# Fitting a helical minibinder to a Rubrobacter phosphatase

A methionine offers its oily side chain from a loop, in a site otherwise dotted with arginines and acidic residues. It belongs to our target, a phosphotyrosine protein phosphatase I domain-containing protein from Rubrobacter.

The target sequence: MLFVCRANVCRSPMAEWMFNALAGEVGEGFQAQSAGVAAREGFDMAPRTRDVLHELGYPAGEHRSRSVSGEAFREADVVLTMSRRQSAALAERFGEERKVSTLAEFAGDFAEPDIADPYGMTIFHYRTAARRIDRCVRRVLERLSEGDYPRGD

The starting binder, which meets it mainly through its first helix: MSEEEEREELEELLRELNFEVADLEDQIQDHETKAVQLVEFANSPDLTEGDREDIRRRGERVAAAKVRLEAELAAAKAAREEVRRRLR

Co-folded model of the target and the binder:
């Protein structure tokens, strides 16, 4: 599982840490990493990202931002982005459209496929993003536990 | 350079331009979403006038960044269209 946003300091680290904590609790053996479409290398998650993870009761350990590599993309069974445009960008770069979708759509929300970027916004906007990602990640884990995820056709 | 090599280079350039266009469109959509969220947040009850002014300044920065991104997108689309013409 690979979660992708643009910069890999807000949305995709939220999803990574939430998913790994939840998957660890149920003992399913699923693991996630995160990356960015156009991330600068080696930065920690944004301080407010860490704050909202802790507010929701999740751990937030060491994080180093990175762009999606060919290796990380190839090794992931499923790639979940924060917007349809990010999905389109990855598909253009790596060519495997079928394993790429938005987090929200994979979680069953086709009406709102994009999760807004809270970077540079208020703590309220970080909380809104975090709550939405939390709901989506829980639904994703339920799907994976039932063996119900896209494989590409 | 052979005709086949030139075509391969153009196809690689087209893929990179498609990526750039998709990324710029994502950034522009992001700035539109932020603009809407800032307007909504500025209308929240119990904000001080100082908070509302800070929110308005953030909106100004978002609008300026969006204008720059729109110019970059137009340039990338023009470059992409030229490559498409050369590949036909």
């Amino acid at each position: 599982m690979l979660f992708v946003c643009r910069a890999n300091v807000c949305r995709s680290p939220m999803a990574e840490w939430m998913f790994n904590a939840l998957a660890g609790e149920v003992g399913e053996g699923f693991q996630a990493q995160s990356a960015g479409v156009a991330a600068r290398e080696g930065f920690d998650m944004a301080p407010r990202t860490r704050d909202v993870l802790h507010e929701l009761g999740y751990p937030a350990g060491e994080h180093r931002s990175r762009s999606v590599s060919g290796e990380a993309f190839r090794e992931a069974d499923v790639v979940l982005t924060m917007s349809r445009r990010q999905s389109a960008a990855l598909a253009e770069r790596f060519g495997e459209e079928r394993k790429v979708s938005t987090l929200a759509e994979f979680a069953g929300d086709f009406a709102e496929p994009d999760i807004a970027d809270p970077y540079g916004m208020t703590i309220f906007h970080y909380r809104t993003a975090a709550r939405r990602i939390d709901r989506c990640v829980r639904r994703v884990l339920e799907r994976l536990s039932e063996g119900d995820y896209p494989r590409g056709d | 350079m052979s005709e086949e090599e030139e075509r391969e280079e153009l196809e690689e350039l087209l893929r990179e331009l498609n990526f750039e266009v998709a990324d710029l469109e994502d950034q522009i959509q992001d700035h539109e979403t932020k603009a809407v969220q800032l307007v909504e947040f500025a209308n929240s009850p119990d904000l001080t006038e100082g908070d509302r002014e800070d929110i308005r300044r953030r909106g100004e920065r978002v609008a300026a960044a969006k204008v720059r991104l729109e110019a970059e997108l137009a340039a990338a689309k023009a470059a992409r269209e030229e490559v498409r013409r050369r590949l036909r």

Every structure and every verdict on binding here comes from computation, and none from measurement. Each mutant is made from the baseline, the best design so far, and its mutations are carried forward only if it ranks higher. Mutations always refer to the binder.

## 1. What do two conservative changes, E25D/D30N, do?

The binder's Glu25 rests against target Arg85, while its Asp30 sits near another negative charge, target Asp117. The mutant ranks about level with the start, which remains the baseline.

The shorter Asp25 only grazes Arg85, and Asn30 hydrogen bonds to Asp117. A loss and a gain may cancel, or neither may matter much.

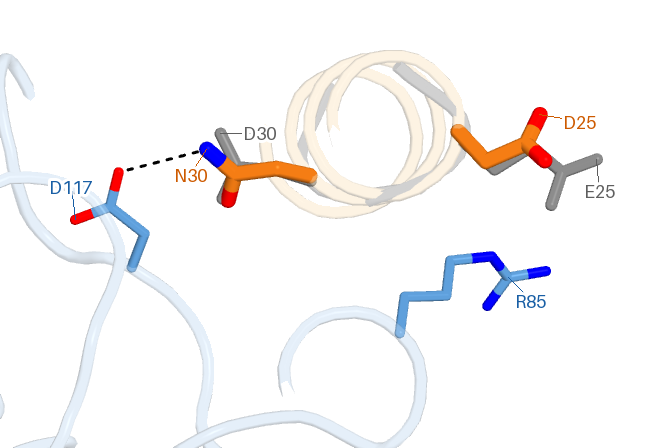
E25D and D30N with target Arg85 and Asp117, showing old side chains in gray, new ones in orange and target residues in blue. The close-ups each come from a single predicted structure, whose polar contacts are dashed; some don't hold up in repeat predictions, and the text doesn't count them.

## 2. How does the binder take E16R/E25L?

Both mutations remove an acid: Glu16 forms a salt bridge with target Arg93, and Glu25 touches target Arg85. This pair is predicted to bind worse.

Leu25 still lies against Arg85, but Arg16 finds no lasting partner. The lost salt bridge is a plausible cause, though either change could make the binder a poorer match for these arginines.

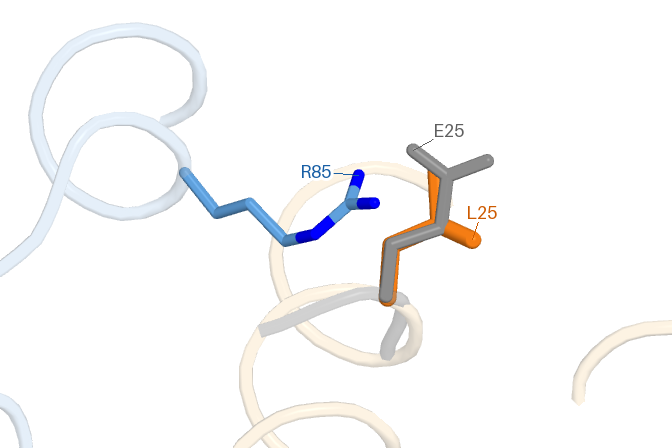
E25L beside target Arg85.

## 3. What happens when D30A/R58E removes two like-charge pairings?

Asp30 lies near target Asp117. Arg58, on the binder's second helix, lies near target Arg48 and hydrogen bonds to the backbone of target Gly120. The mutant comes out far behind in the prediction.

It has no reliable placement on the target, so there are no new contacts to read. Glutamate cannot donate arginine's hydrogen bond, which may matter, but the two mutations cannot be separated.

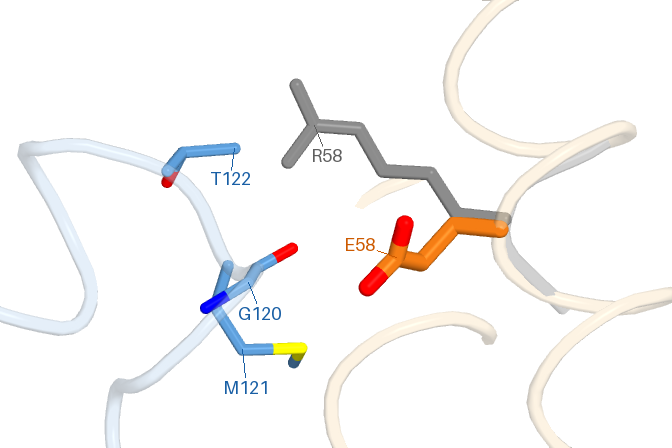
R58E laid onto the baseline's pose, with target Gly120, Met121 and Thr122.

## 4. How do the larger side chains of L38F/F41Y fit?

Leu38 touches the target's loop methionine, Met121, and Phe41 nestles against target Thr122, Phe124 and His125. The mutant scores above the start and becomes the baseline.

Phe38 and Tyr41 keep the same partners. Aromatic rings pair well with methionine, and tyrosine adds a hydroxyl suited to a partly polar patch, so a snugger fit is a reasonable guess. The credit belongs to the pair.

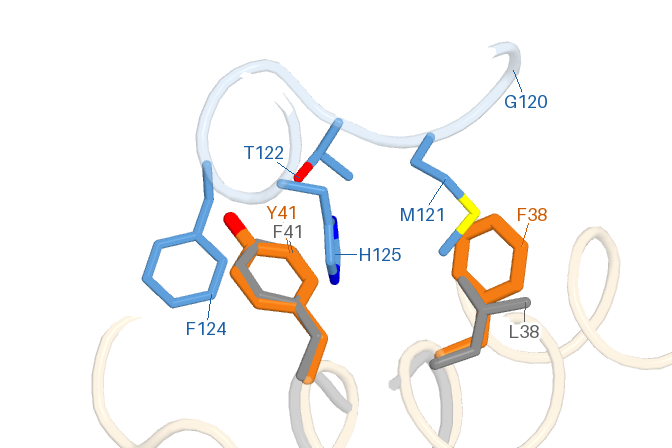
L38F and F41Y with target Met121, Thr122, Phe124 and His125.

## 5. What does D26W/F38Y do to the fit?

Asp26 hydrogen bonds to target Ser83 and Gln86 and leans on Arg85, while Phe38 covers target Met121. The result ranks far lower than the baseline.

No convincing complex emerges. A bulky tryptophan probably suits the aspartate's polar niche badly, although the new hydroxyl at position 38 could contribute.

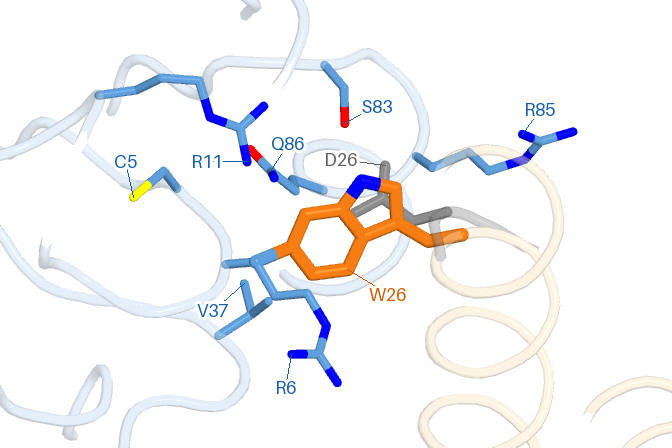
D26W among target Arg6, Ser83, Arg85 and Gln86.

## 6. Can K34L trade charge for hydrophobic contact?

Lys34 meets the target in several ways: a salt bridge to Asp117, a hydrogen bond to the Tyr119 backbone, and packing against Met121. With leucine, the design scores below the baseline.

Leu34 touches target Ala116, Met121 and His125, but the polar links are gone and the binder shifts. Its Phe19 leaves target Ala89 and Arg93, and its Ala22 also leaves Ala89. New contacts, including a salt bridge from Asp26 to target Arg85, apparently fail to offset that movement.

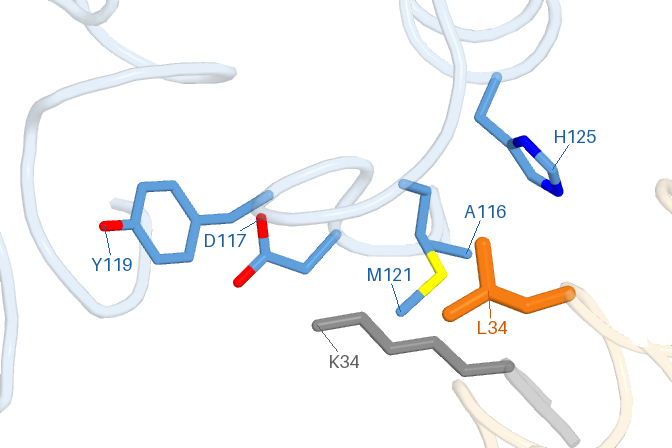
K34L with target Ala116, Asp117, Tyr119, Met121 and His125.

## 7. What does D30N do alone?

This mutation neutralizes Asp30, the acid facing target Asp117. The prediction is essentially a tie, so aspartate stays.

Asn30 again hydrogen bonds to Asp117, and binder Gln37 picks up target Met121. The contacts look more favorable and do not explain why the ranking holds still.

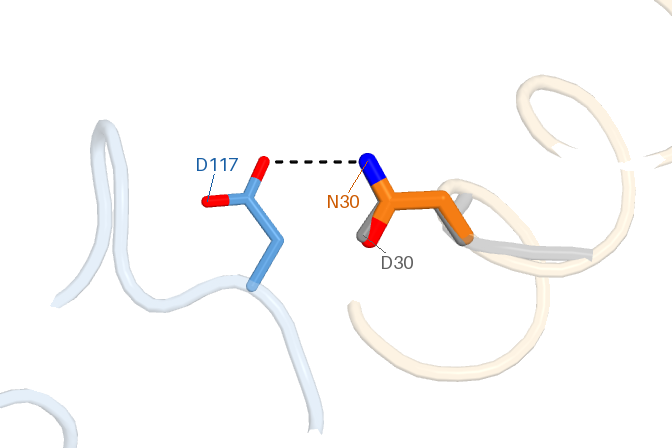
D30N opposite target Asp117.

## 8. Can an amide stand in for an acid in D26Q?

Glutamine is polar like Asp26, which bonds to target Ser83 and Gln86 beside Arg85. The mutant is predicted to bind far worse.

Its position on the target is uncertain. Since glutamine is both longer and uncharged, the niche seems to need aspartate's short reach, its charge, or both.

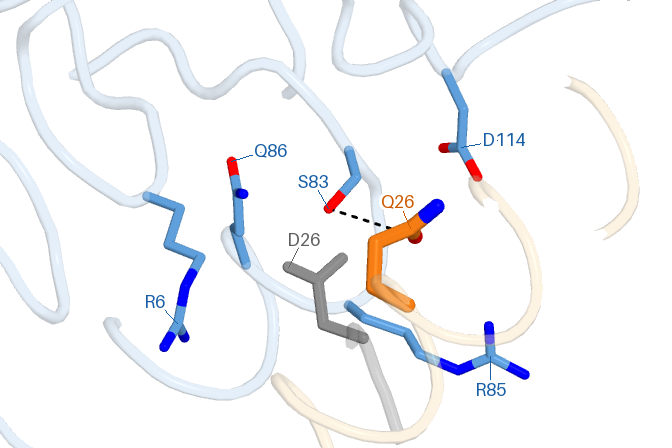
D26Q with target Ser83, Arg85 and Gln86.

## 9. Does F19M suit a patch that holds a ring?

Phe19 lies against target Val37, Ala89 and Arg93, and methionine is similarly hydrophobic. This single change puts the design far behind in the prediction.

The binder settles into no trustworthy pose. A broad, rigid ring may span these residues in a way that a flexible chain cannot.

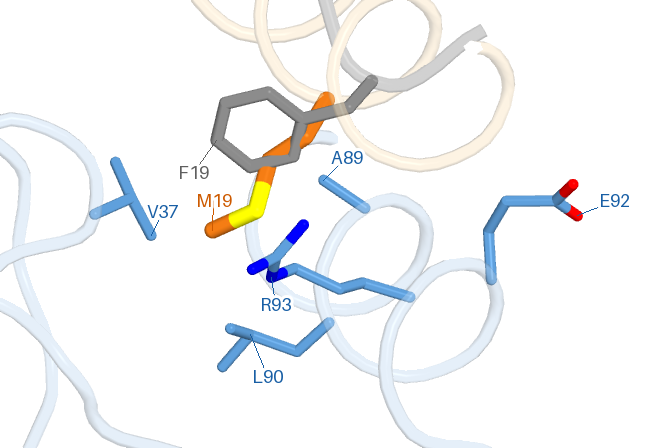
F19M with target Val37, Ala89 and Arg93.

## 10. How does F19L/K34R fare?

Leucine keeps position 19 hydrophobic beside target Val37, Ala89 and Arg93, and arginine keeps the charge that Lys34 offers target Asp117. The pair scores far below the baseline.

Again the modelled complex is too uncertain to interpret. Losing the ring would fit the F19M result, but Arg34 may share the blame.

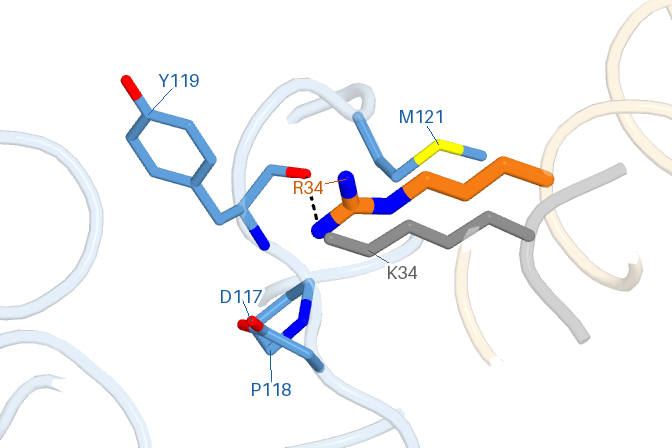
K34R with target Asp117, Pro118, Tyr119 and Met121.

## 11. What does a longer acid do in D23E/D30N?

Asp23 forms a salt bridge with target Arg6, and Asp30 neighbors target Asp117. The mutant ranks lower.

Glu23 keeps the bridge, Asn30 bonds to Asp117, and binder Gln27 gains a hydrogen bond to Arg6, so the contacts offer no explanation. Because D30N alone makes little difference on this baseline, suspicion falls on the extra length of Glu23.

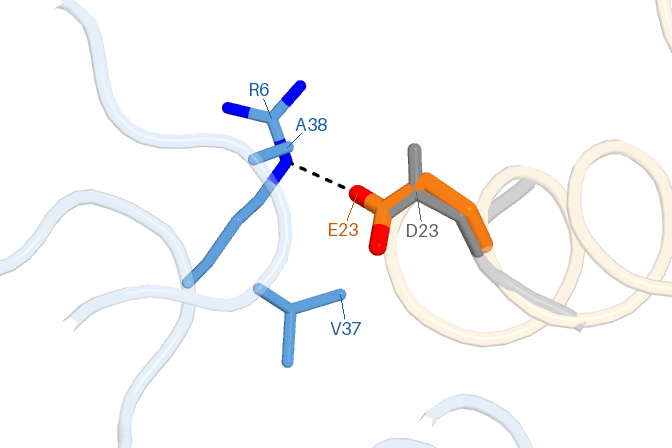
D23E near target Arg6, Val37 and Ala38.

## 12. Is there room for A22L?

In the baseline, the small Ala22 touches Ala89 on a target helix. Leucine comes out ahead in the prediction and joins Phe38 and Tyr41 in a new baseline.

Leu22 reaches both target Ala88 and Ala89, while binder Glu25 takes over from Gln29 against target Arg85. The two alanines probably leave an open hydrophobic surface that leucine covers more fully.

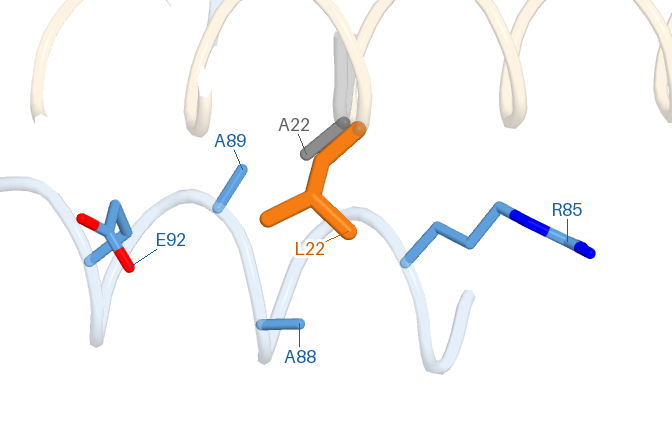
A22L with target Arg85, Ala88, Ala89 and Glu92.

## 13. How does a short, branched side chain behave in K34V?

Valine cannot make the polar bonds that Lys34 forms with target Asp117 and Tyr119. The mutant scores on a par with the baseline, and lysine is retained.

Val34 touches target Met121 and His125, with a backbone hydrogen bond to the latter. Elsewhere, Asp26 gains a salt bridge to target Arg85, while Tyr41 slips off His125. Such exchanges may balance out. The baseline now includes Leu22, so valine and leucine at position 34 are not directly comparable.

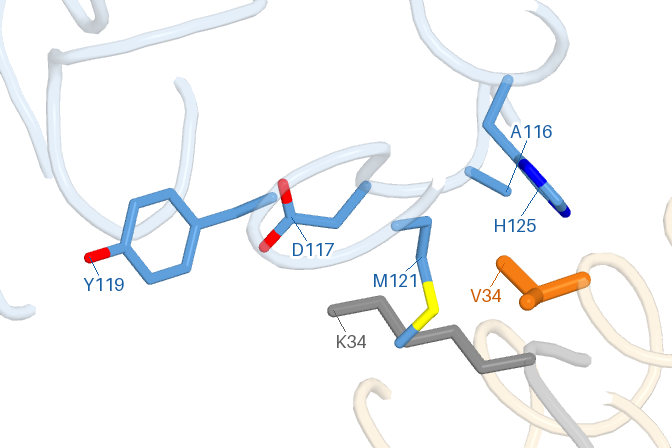
K34V amid target Ala116, Asp117, Tyr119, Met121 and His125.

## 14. What if R15I/D23W turns two charges hydrophobic?

Arg15 only brushes target Glu92, whereas Asp23 pairs with target Arg6. Predicted binding is far worse.

Ile15 remains peripheral. Trp23 lies against target Arg6, Val37 and Ala38, but the salt bridge disappears, as does binder Gln27's contact with Arg6. Alongside the D23E mutant, this suggests that a short acid suits position 23, though neither mutation is tested alone.

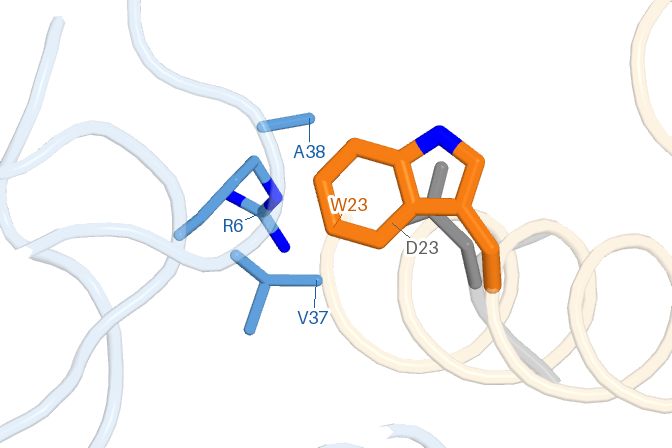
D23W with target Arg6, Val37 and Ala38.

## 15. What comes of shrinking one residue and enlarging another in F19T/Y41W?

Phe19 covers target Val37, Ala89 and Arg93, and Tyr41 meets target Thr122, Phe124 and His125. The mutant ranks lower and is set aside.

Thr19 merely skims the target helix, and Trp41 keeps only Thr122. Packing thins at both ends of the interface, and either loss could account for the drop.

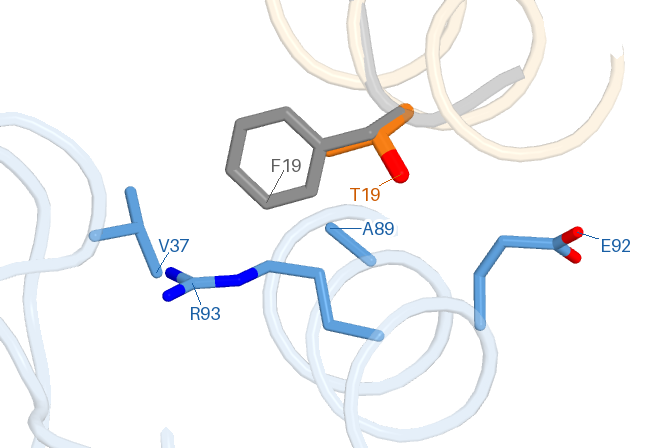
F19T with target Val37, Ala89, Glu92 and Arg93.

## What this target wants

The best design carries A22L/L38F/F41Y and is predicted to bind far better than the start, with a confidently modelled interface.

Its sequence: MSEEEEREELEELLRELNFEVLDLEDQIQDHETKAVQFVEYANSPDLTEGDREDIRRRGERVAAAKVRLEAELAAAKAAREEVRRRLR

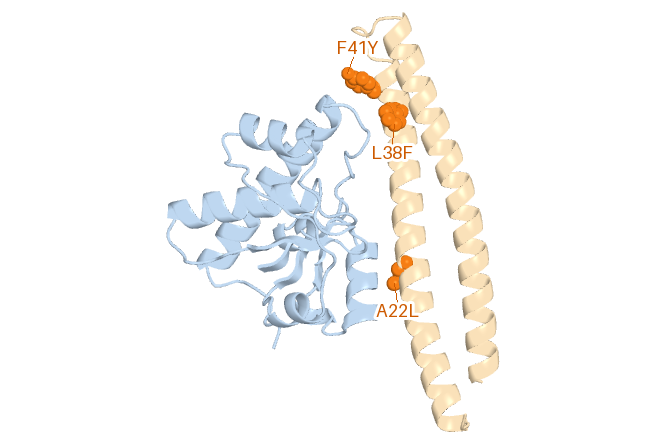
The final complex, with the target in pale blue, the binder in pale orange and side chains that differ from the start as orange spheres.

The predictions favor a helix with two hydrophobic patches flanking a polar center. At one end, they prefer a phenylalanine ring at binder position 19 against target Val37, Ala89 and Arg93, with leucine at 22 over Ala88 and Ala89. At the other, they prefer Phe38 and Tyr41 together against target Met121, Thr122, Phe124 and His125.

In the center they favor short acids: Asp26 at target Ser83 and Gln86 and, less certainly, Asp23 at target Arg6. Position 30 accepts aspartate or asparagine. Position 34 accepts lysine or, with Leu22 present, valine, while leucine there ranks lower on an earlier baseline.

The predictions argue against removing the ring at 19 or enlarging the side chains at 23 and 26, even conservatively. Charge reversals at 16 and 58 also look risky, although each appears only alongside another mutation.